The starting design is an 87-residue helical minibinder that sits against an HTH arsR-type domain-containing protein, using mainly its second and fourth helices. All structures here are generated by a model, and all effects on binding are predicted from those interfaces rather than measured.

Target sequence: MRKSAQGERVPLAGARIGKESPDMKVAAKLFDGFADPTRMSILAYLARRGEASVSEIVEAVGATQPRVSVHLQCLSWCGYVRGRREGRRAYYAIADERVLEILRLGDELLADNREHVEACEITGECTWTGERCR

Starting design: SPLKTLVRKLRRLLKIMAKMAKGNDEDLWDAYMEAMDEVTEAIAEIESEEELIEAVKEAAEEVSEEASEEVVEDVLFFTKFYFHFNQ

On the binder's first helix, M17, M20 and A21 gather around target P66. The second helix runs from a polar patch, where binder E26, D27 and D30 pair with target R89, R88 and R85 respectively, past target S69 and Q73 to target W77. The fourth helix lays binder F77, F78, F81, Y82 and F85 over the target surface from V70 to C78, while binder D74 forms a salt bridge with target R67. Each variant is made from the best design so far, called the parent sequence, and every swap is in the binder.

Carrying E26->K, the binder is predicted to bind less well than the parent sequence. The glutamate, near the start of the second helix, hydrogen-bonds to target S55 and forms a salt bridge with target R89. Lysine finds no lasting partner, and binder W29 also loses touch with target R85. A positive charge is probably unwelcome beside this cluster of target arginines.

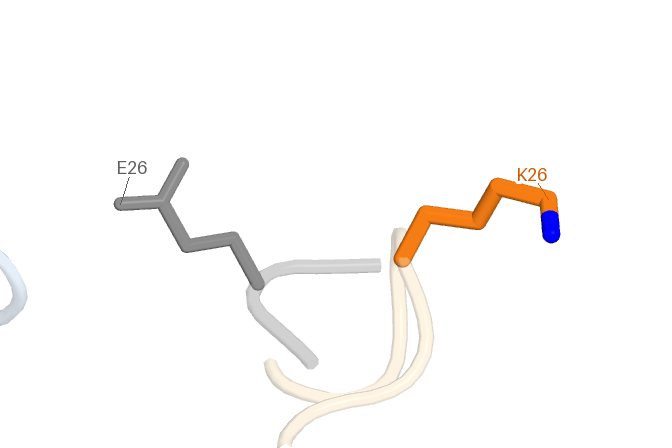
E26->K is shown with the old binder laid onto the new pose, the old side chain gray and the new one orange; target residues, blue in close-ups, are too distant to appear here. Throughout, dashed lines are the polar contacts of just the one model drawn; some don't hold up in repeat predictions, and the text doesn't count them.

Against the parent sequence, the F85->L variant loses on predicted affinity. At the end of the fourth helix, phenylalanine rests on target C78, whereas leucine leans on target W77 instead. The shorter, branched side chain may fit this edge of the interface less well, even though it is still hydrophobic.

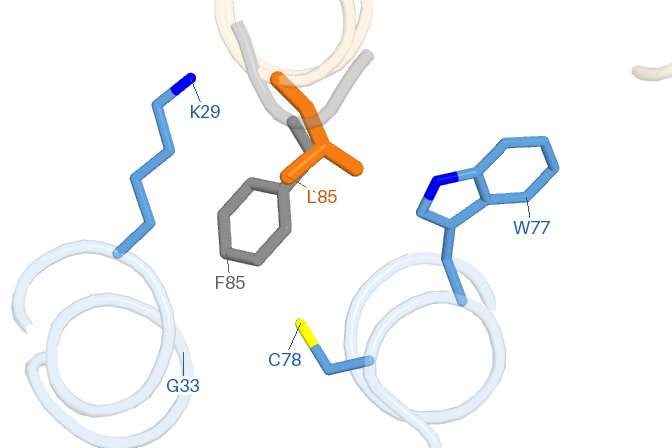
F85->L is shown with target K29, G33, W77 and C78.

Should N24->H be adopted, the target is expected to be held more weakly. This loop position only grazes target Q65, whether it holds asparagine or histidine. Elsewhere, binder W29 loses contact with target Y92, so the bulkier ring may nudge the neighbouring helix, but the local contacts do not explain the loss.

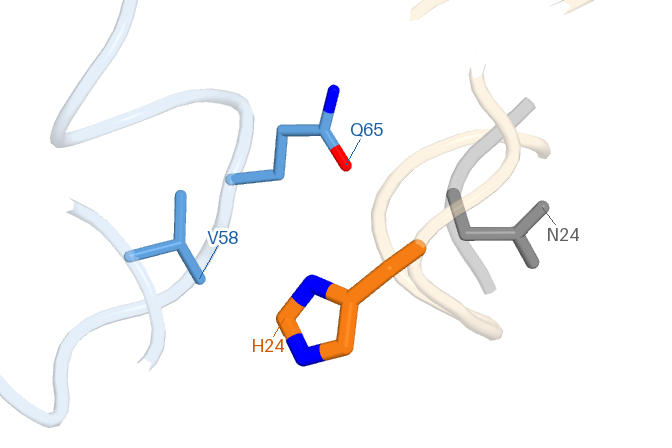
N24->H is shown beside target V58 and Q65.

The modelled grip of the E26->Y variant neither tightens nor loosens, and the parent sequence stays. Tyrosine gives up the hydrogen bond to target S55 and the salt bridge to target R89, and lays its ring against target V54, S55 and Q65. The new packing plausibly makes up for the polar contacts, which suggests that a negative charge is optional here.

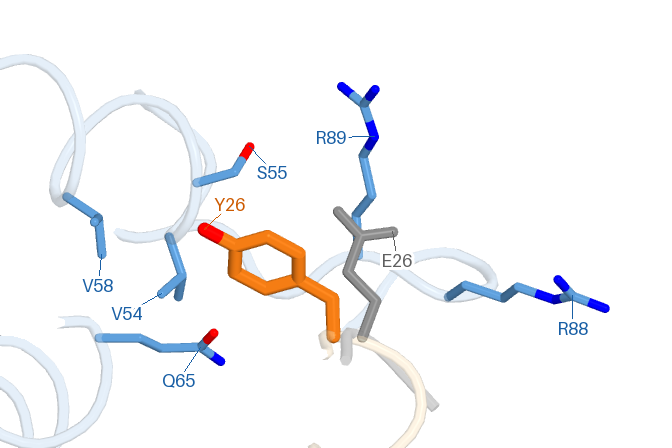
E26->Y is shown among target V54, S55, V58, Q65, R88 and R89.

With D74->E + F77->H + H84->E applied, computed binding is reduced. All three swaps lie on the fourth helix. Binder E74 keeps the salt bridge to target R67, and binder E84 keeps the backbone hydrogen bond to target K29. At binder position 77, however, histidine has no stable contact where phenylalanine covers target V70, H71 and C74. Losing that nonpolar cover is a plausible cost, though this variant cannot apportion the blame.

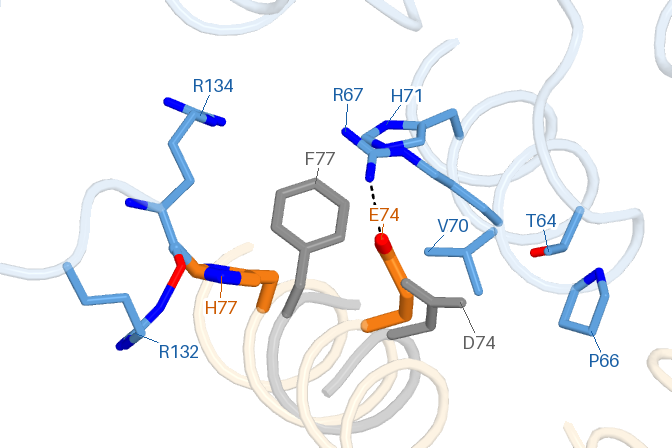
F77->H and D74->E are shown with target residues including R67, V70 and H71.

The Y32->H variant brings a predicted gain in affinity and becomes the parent sequence. On the second helix, tyrosine lies against target S69 and hydrogen-bonds to its backbone. Histidine bonds to the serine side chain instead. The smaller ring, whose nitrogens can donate or accept a hydrogen bond, seems better matched to this small polar residue.

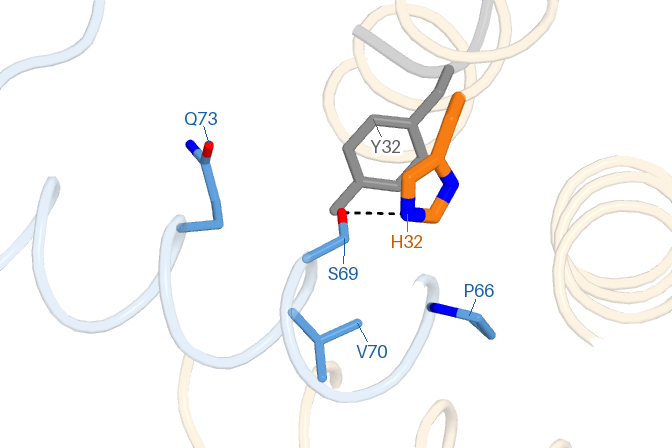
Y32->H is shown with target P66, S69, V70 and Q73.

Carrying D74->M, the binder is unchanged in predicted binding relative to the parent sequence, and the swap is not kept. The salt bridge to target R67 gives way to packing along target R67, V70 and H71. Binder E70 and V71 pick up target T64 and P66 respectively, while binder N24 and D25 release target Q65 and binder E26 loses its bond to target S55. Gains and losses appear to cancel.

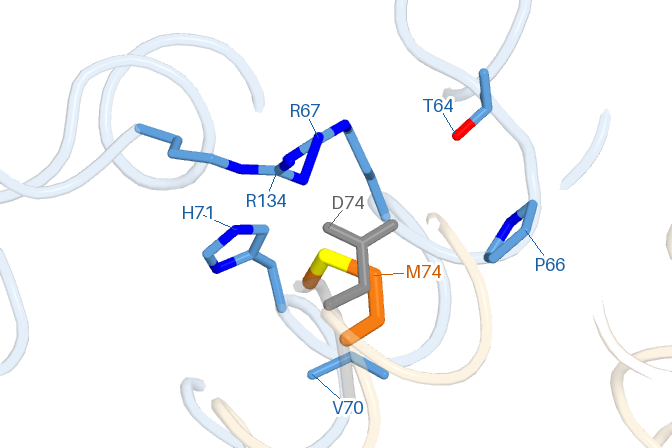
D74->M is shown with target residues including T64, P66, R67, V70 and H71.

Against the parent sequence, the M20->W + H84->S + F85->Y variant loses heavily on predicted affinity. Tryptophan on the first helix keeps target Q65 and P66 and also reaches S69. Serine preserves the backbone bond to target K29. Tyrosine still touches target W77 and C78, as phenylalanine now does, and adds a hydrogen bond to the W77 backbone. Binder F77 and F81 gain contacts too, but binder N24 and D25 come away from target Q65. The added bulk may displace that loop, though the contacts explain neither the size of the drop nor which swap causes it.

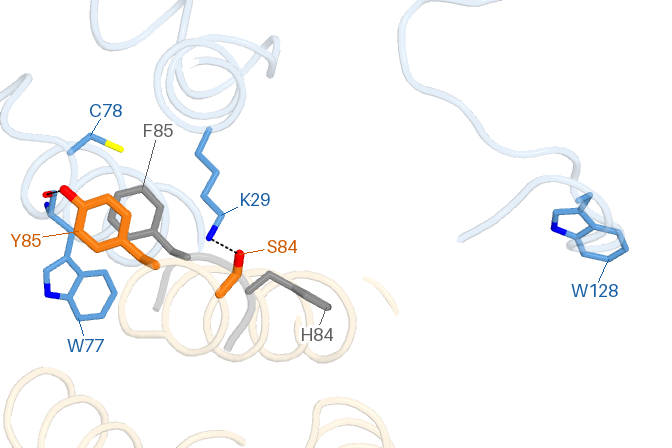
F85->Y and H84->S are shown with target K29, W77, C78 and W128.

Should L76->R be adopted, the target is predicted to be held about equally tightly. Although this position is on the fourth helix, neither leucine nor arginine makes a lasting contact with the target. The new charge apparently has little to act on, and the parent sequence keeps its leucine.

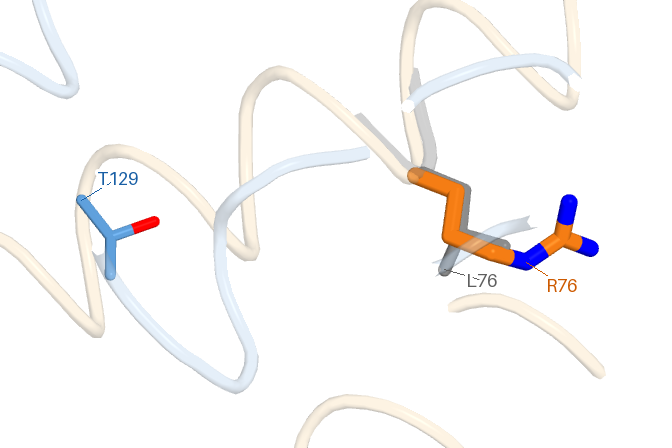
L76->R is shown with target T129.

The computed grip of the D74->E variant loosens. Both acids form the salt bridge to target R67, but with glutamate, binder E70 loses its own bridge to that arginine and binder F78 leaves target Q73. The extra methylene may upset an arrangement in which neighbouring acids share the arginine. This swap could therefore also have contributed to the earlier loss alongside F77->H + H84->E.

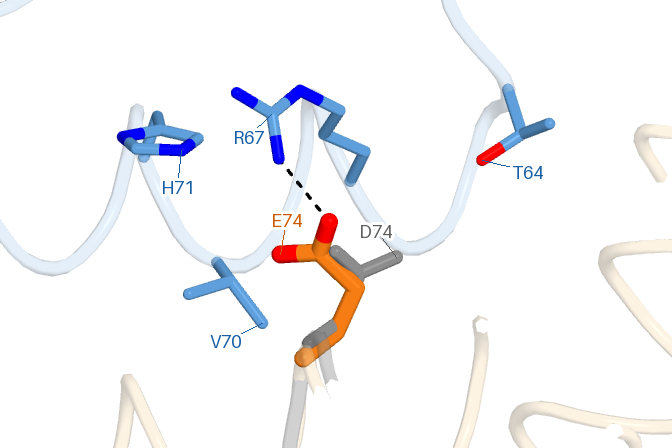
D74->E is shown with target T64, R67, V70 and H71.

With E26->D + W29->L + F85->M applied, binding is predicted to be enhanced, and all three swaps enter the parent sequence. Aspartate hydrogen-bonds to target S55 and Q65, where glutamate reaches only S55. Leucine, on the second helix, gives up the tryptophan's contacts with target S69, R85, A90 and Y92, keeping V54 and adding Q65. Methionine stays on target W77 and trades C78 for K29.

Around these swaps, binder H32 settles against target P66 and S69, and binder Q87 gains a backbone bond to target K29, while binder A21, T40 and F78 lose some packing. Smaller side chains may let the second helix seat better, but no swap can be credited alone.

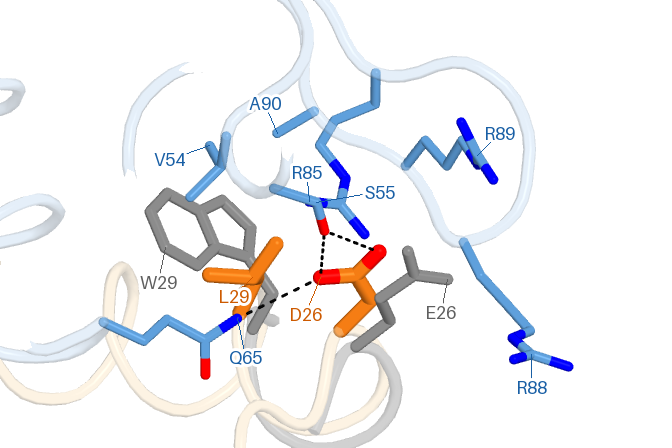
W29->L and E26->D are shown with target residues including V54, S55, Q65, R85 and R89.

The A44->K variant comes out at parity in predicted affinity and is not carried forward. This second-helix position has no persistent contact with the target as either alanine or lysine, which probably explains why added length and charge make so little difference.

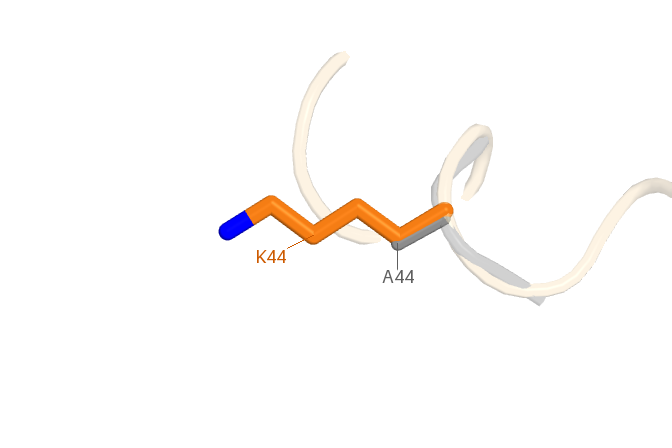
A44->K is shown with no target residue near enough to be drawn.

Carrying F81->L, the binder is impaired in modelled binding compared with the parent sequence. Leucine keeps the fourth helix in touch with target C74 and C78 and also reaches W77. Binder H32, T40 and V71 gain contacts, but at the far end of the interface binder D25 and D26 lose their hydrogen bonds to target Q65, and D26 also loses target S55. The broad aromatic ring may help set how the whole binder sits.

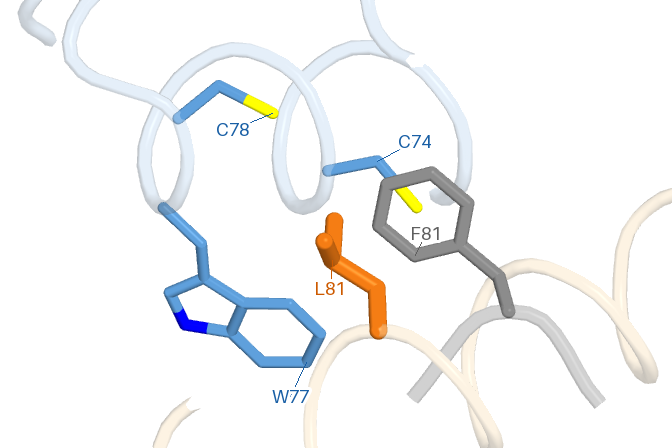
F81->L is shown with target C74, W77 and C78.

Against the parent sequence, the D37->S variant ties on predicted affinity and is set aside. Aspartate on the second helix hydrogen-bonds to target Q73, whereas serine has no steady partner. Binder L29 also leaves target Q65, while binder A21 meets target P66 and binder N24 meets target V58. The lost hydrogen bond is presumably either worth little or offset by these shifts.

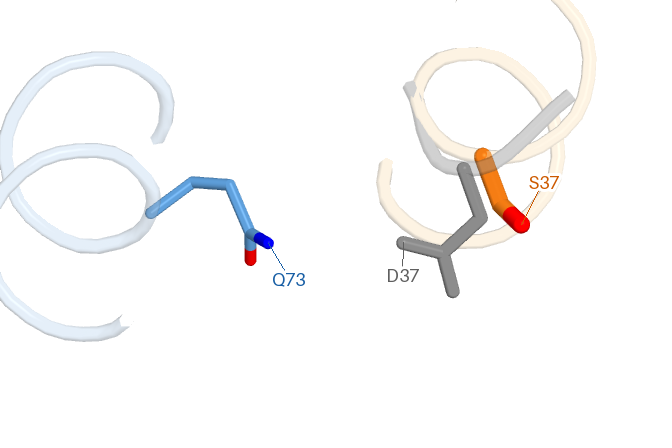
D37->S is shown beside target Q73.

Should H84->N be adopted, the target is expected to be held about as tightly as before, so histidine stays. Asparagine retains the backbone hydrogen bond to target K29 but drops the ring's packing against that lysine and its bond to target D32. Binder A21 and N24 gain contacts, and binder D26 loses its bond to target Q65. The backbone contact, which survives every swap tried here, may matter more than the side chain.

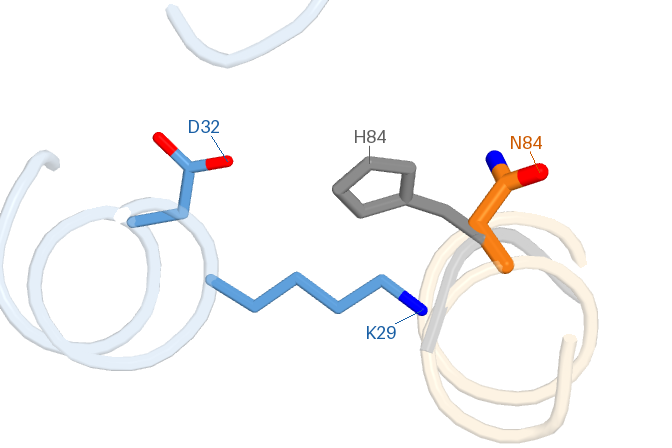
H84->N is shown with target K29 and D32.

The predicted grip of the Y82->M variant tightens, and it becomes the parent sequence. Tyrosine on the fourth helix touches only target W77. Methionine lies against both target C74 and W77, and binder T40 regains its contact with that tryptophan. A flexible, nonpolar chain probably follows this hydrophobic surface more closely than a rigid ring with a hydroxyl can.

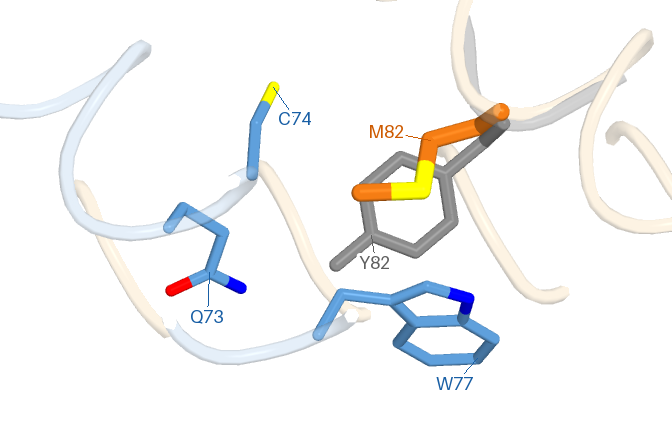
Y82->M is shown with target Q73, C74 and W77.

With F78->L applied, modelled binding is reduced, and phenylalanine stays. Its ring spans target V70, Q73 and C74 from the fourth helix, while leucine reaches only V70. Further along, binder H84 loses its packing with target K29 and its bond to target D32, and binder Q87 loses its backbone bond to K29. The smaller side chain seems to underfill the centre of the interface and unsettle the binder's tail.

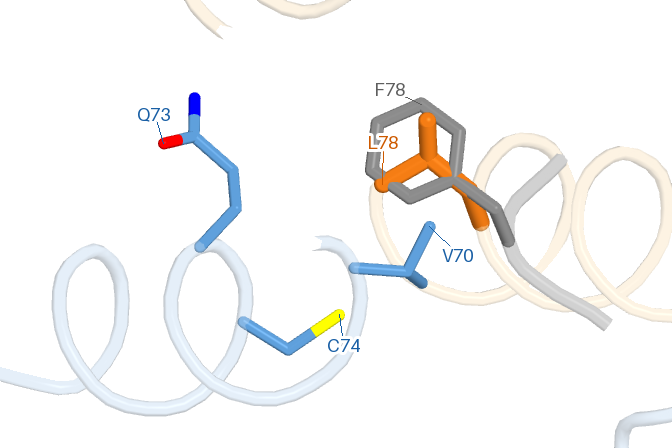
F78->L is shown with target V70, Q73 and C74.

The best design overall carries E26->D + W29->L + Y32->H + Y82->M + F85->M. It is predicted to bind far better than the starting design, and its interface is modelled with confidence.

Final design: SPLKTLVRKLRRLLKIMAKMAKGNDDDLLDAHMEAMDEVTEAIAEIESEEELIEAVKEAAEEVSEEASEEVVEDVLFFTKFMFHMNQ

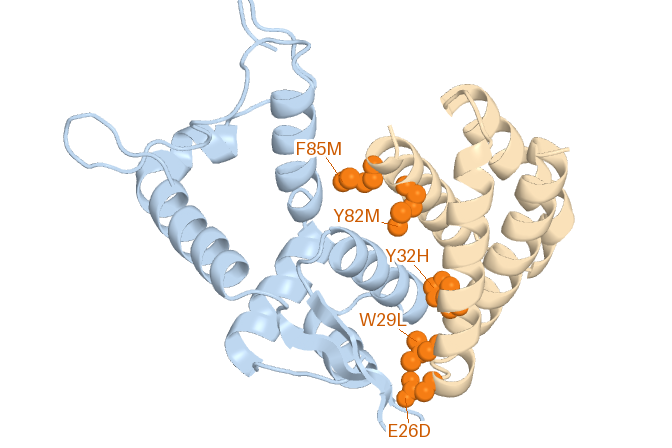
The whole final complex is shown with the target pale blue, the binder pale orange and the side chains that differ from the start as orange spheres.

The predictions favor a binder that covers target V70, C74, W77 and C78 with closely fitting nonpolar side chains. That means phenylalanine rather than leucine at binder positions 78 and 81, and methionine rather than tyrosine at 82. Phenylalanine at binder position 77 and methionine at 85 also look suitable, although the evidence for both comes from combined swaps. Binder M17, M20 and M36, never varied, extend the cover over target P66, V70 and Q73.

Around that core, the predictions favor compact polar partners: histidine at binder position 32 for target S69 and, as part of a combined change with leucine at 29, aspartate at 26 for target S55 and Q65. Acids face the target's arginines, with binder D27 and D30 at target R88 and R85, and binder E70 and D74 sharing target R67. An uncharged side chain can stand in when it brings packing of its own, as tyrosine does at binder position 26 and methionine at 74, and the single swaps tried at 37, 44, 76 and 84 make little difference. On the binder, the predictions argue against lysine at 26, histidine at 24, glutamate at 74, leucine at 78, 81 or 85, and above all the combination M20->W + H84->S + F85->Y.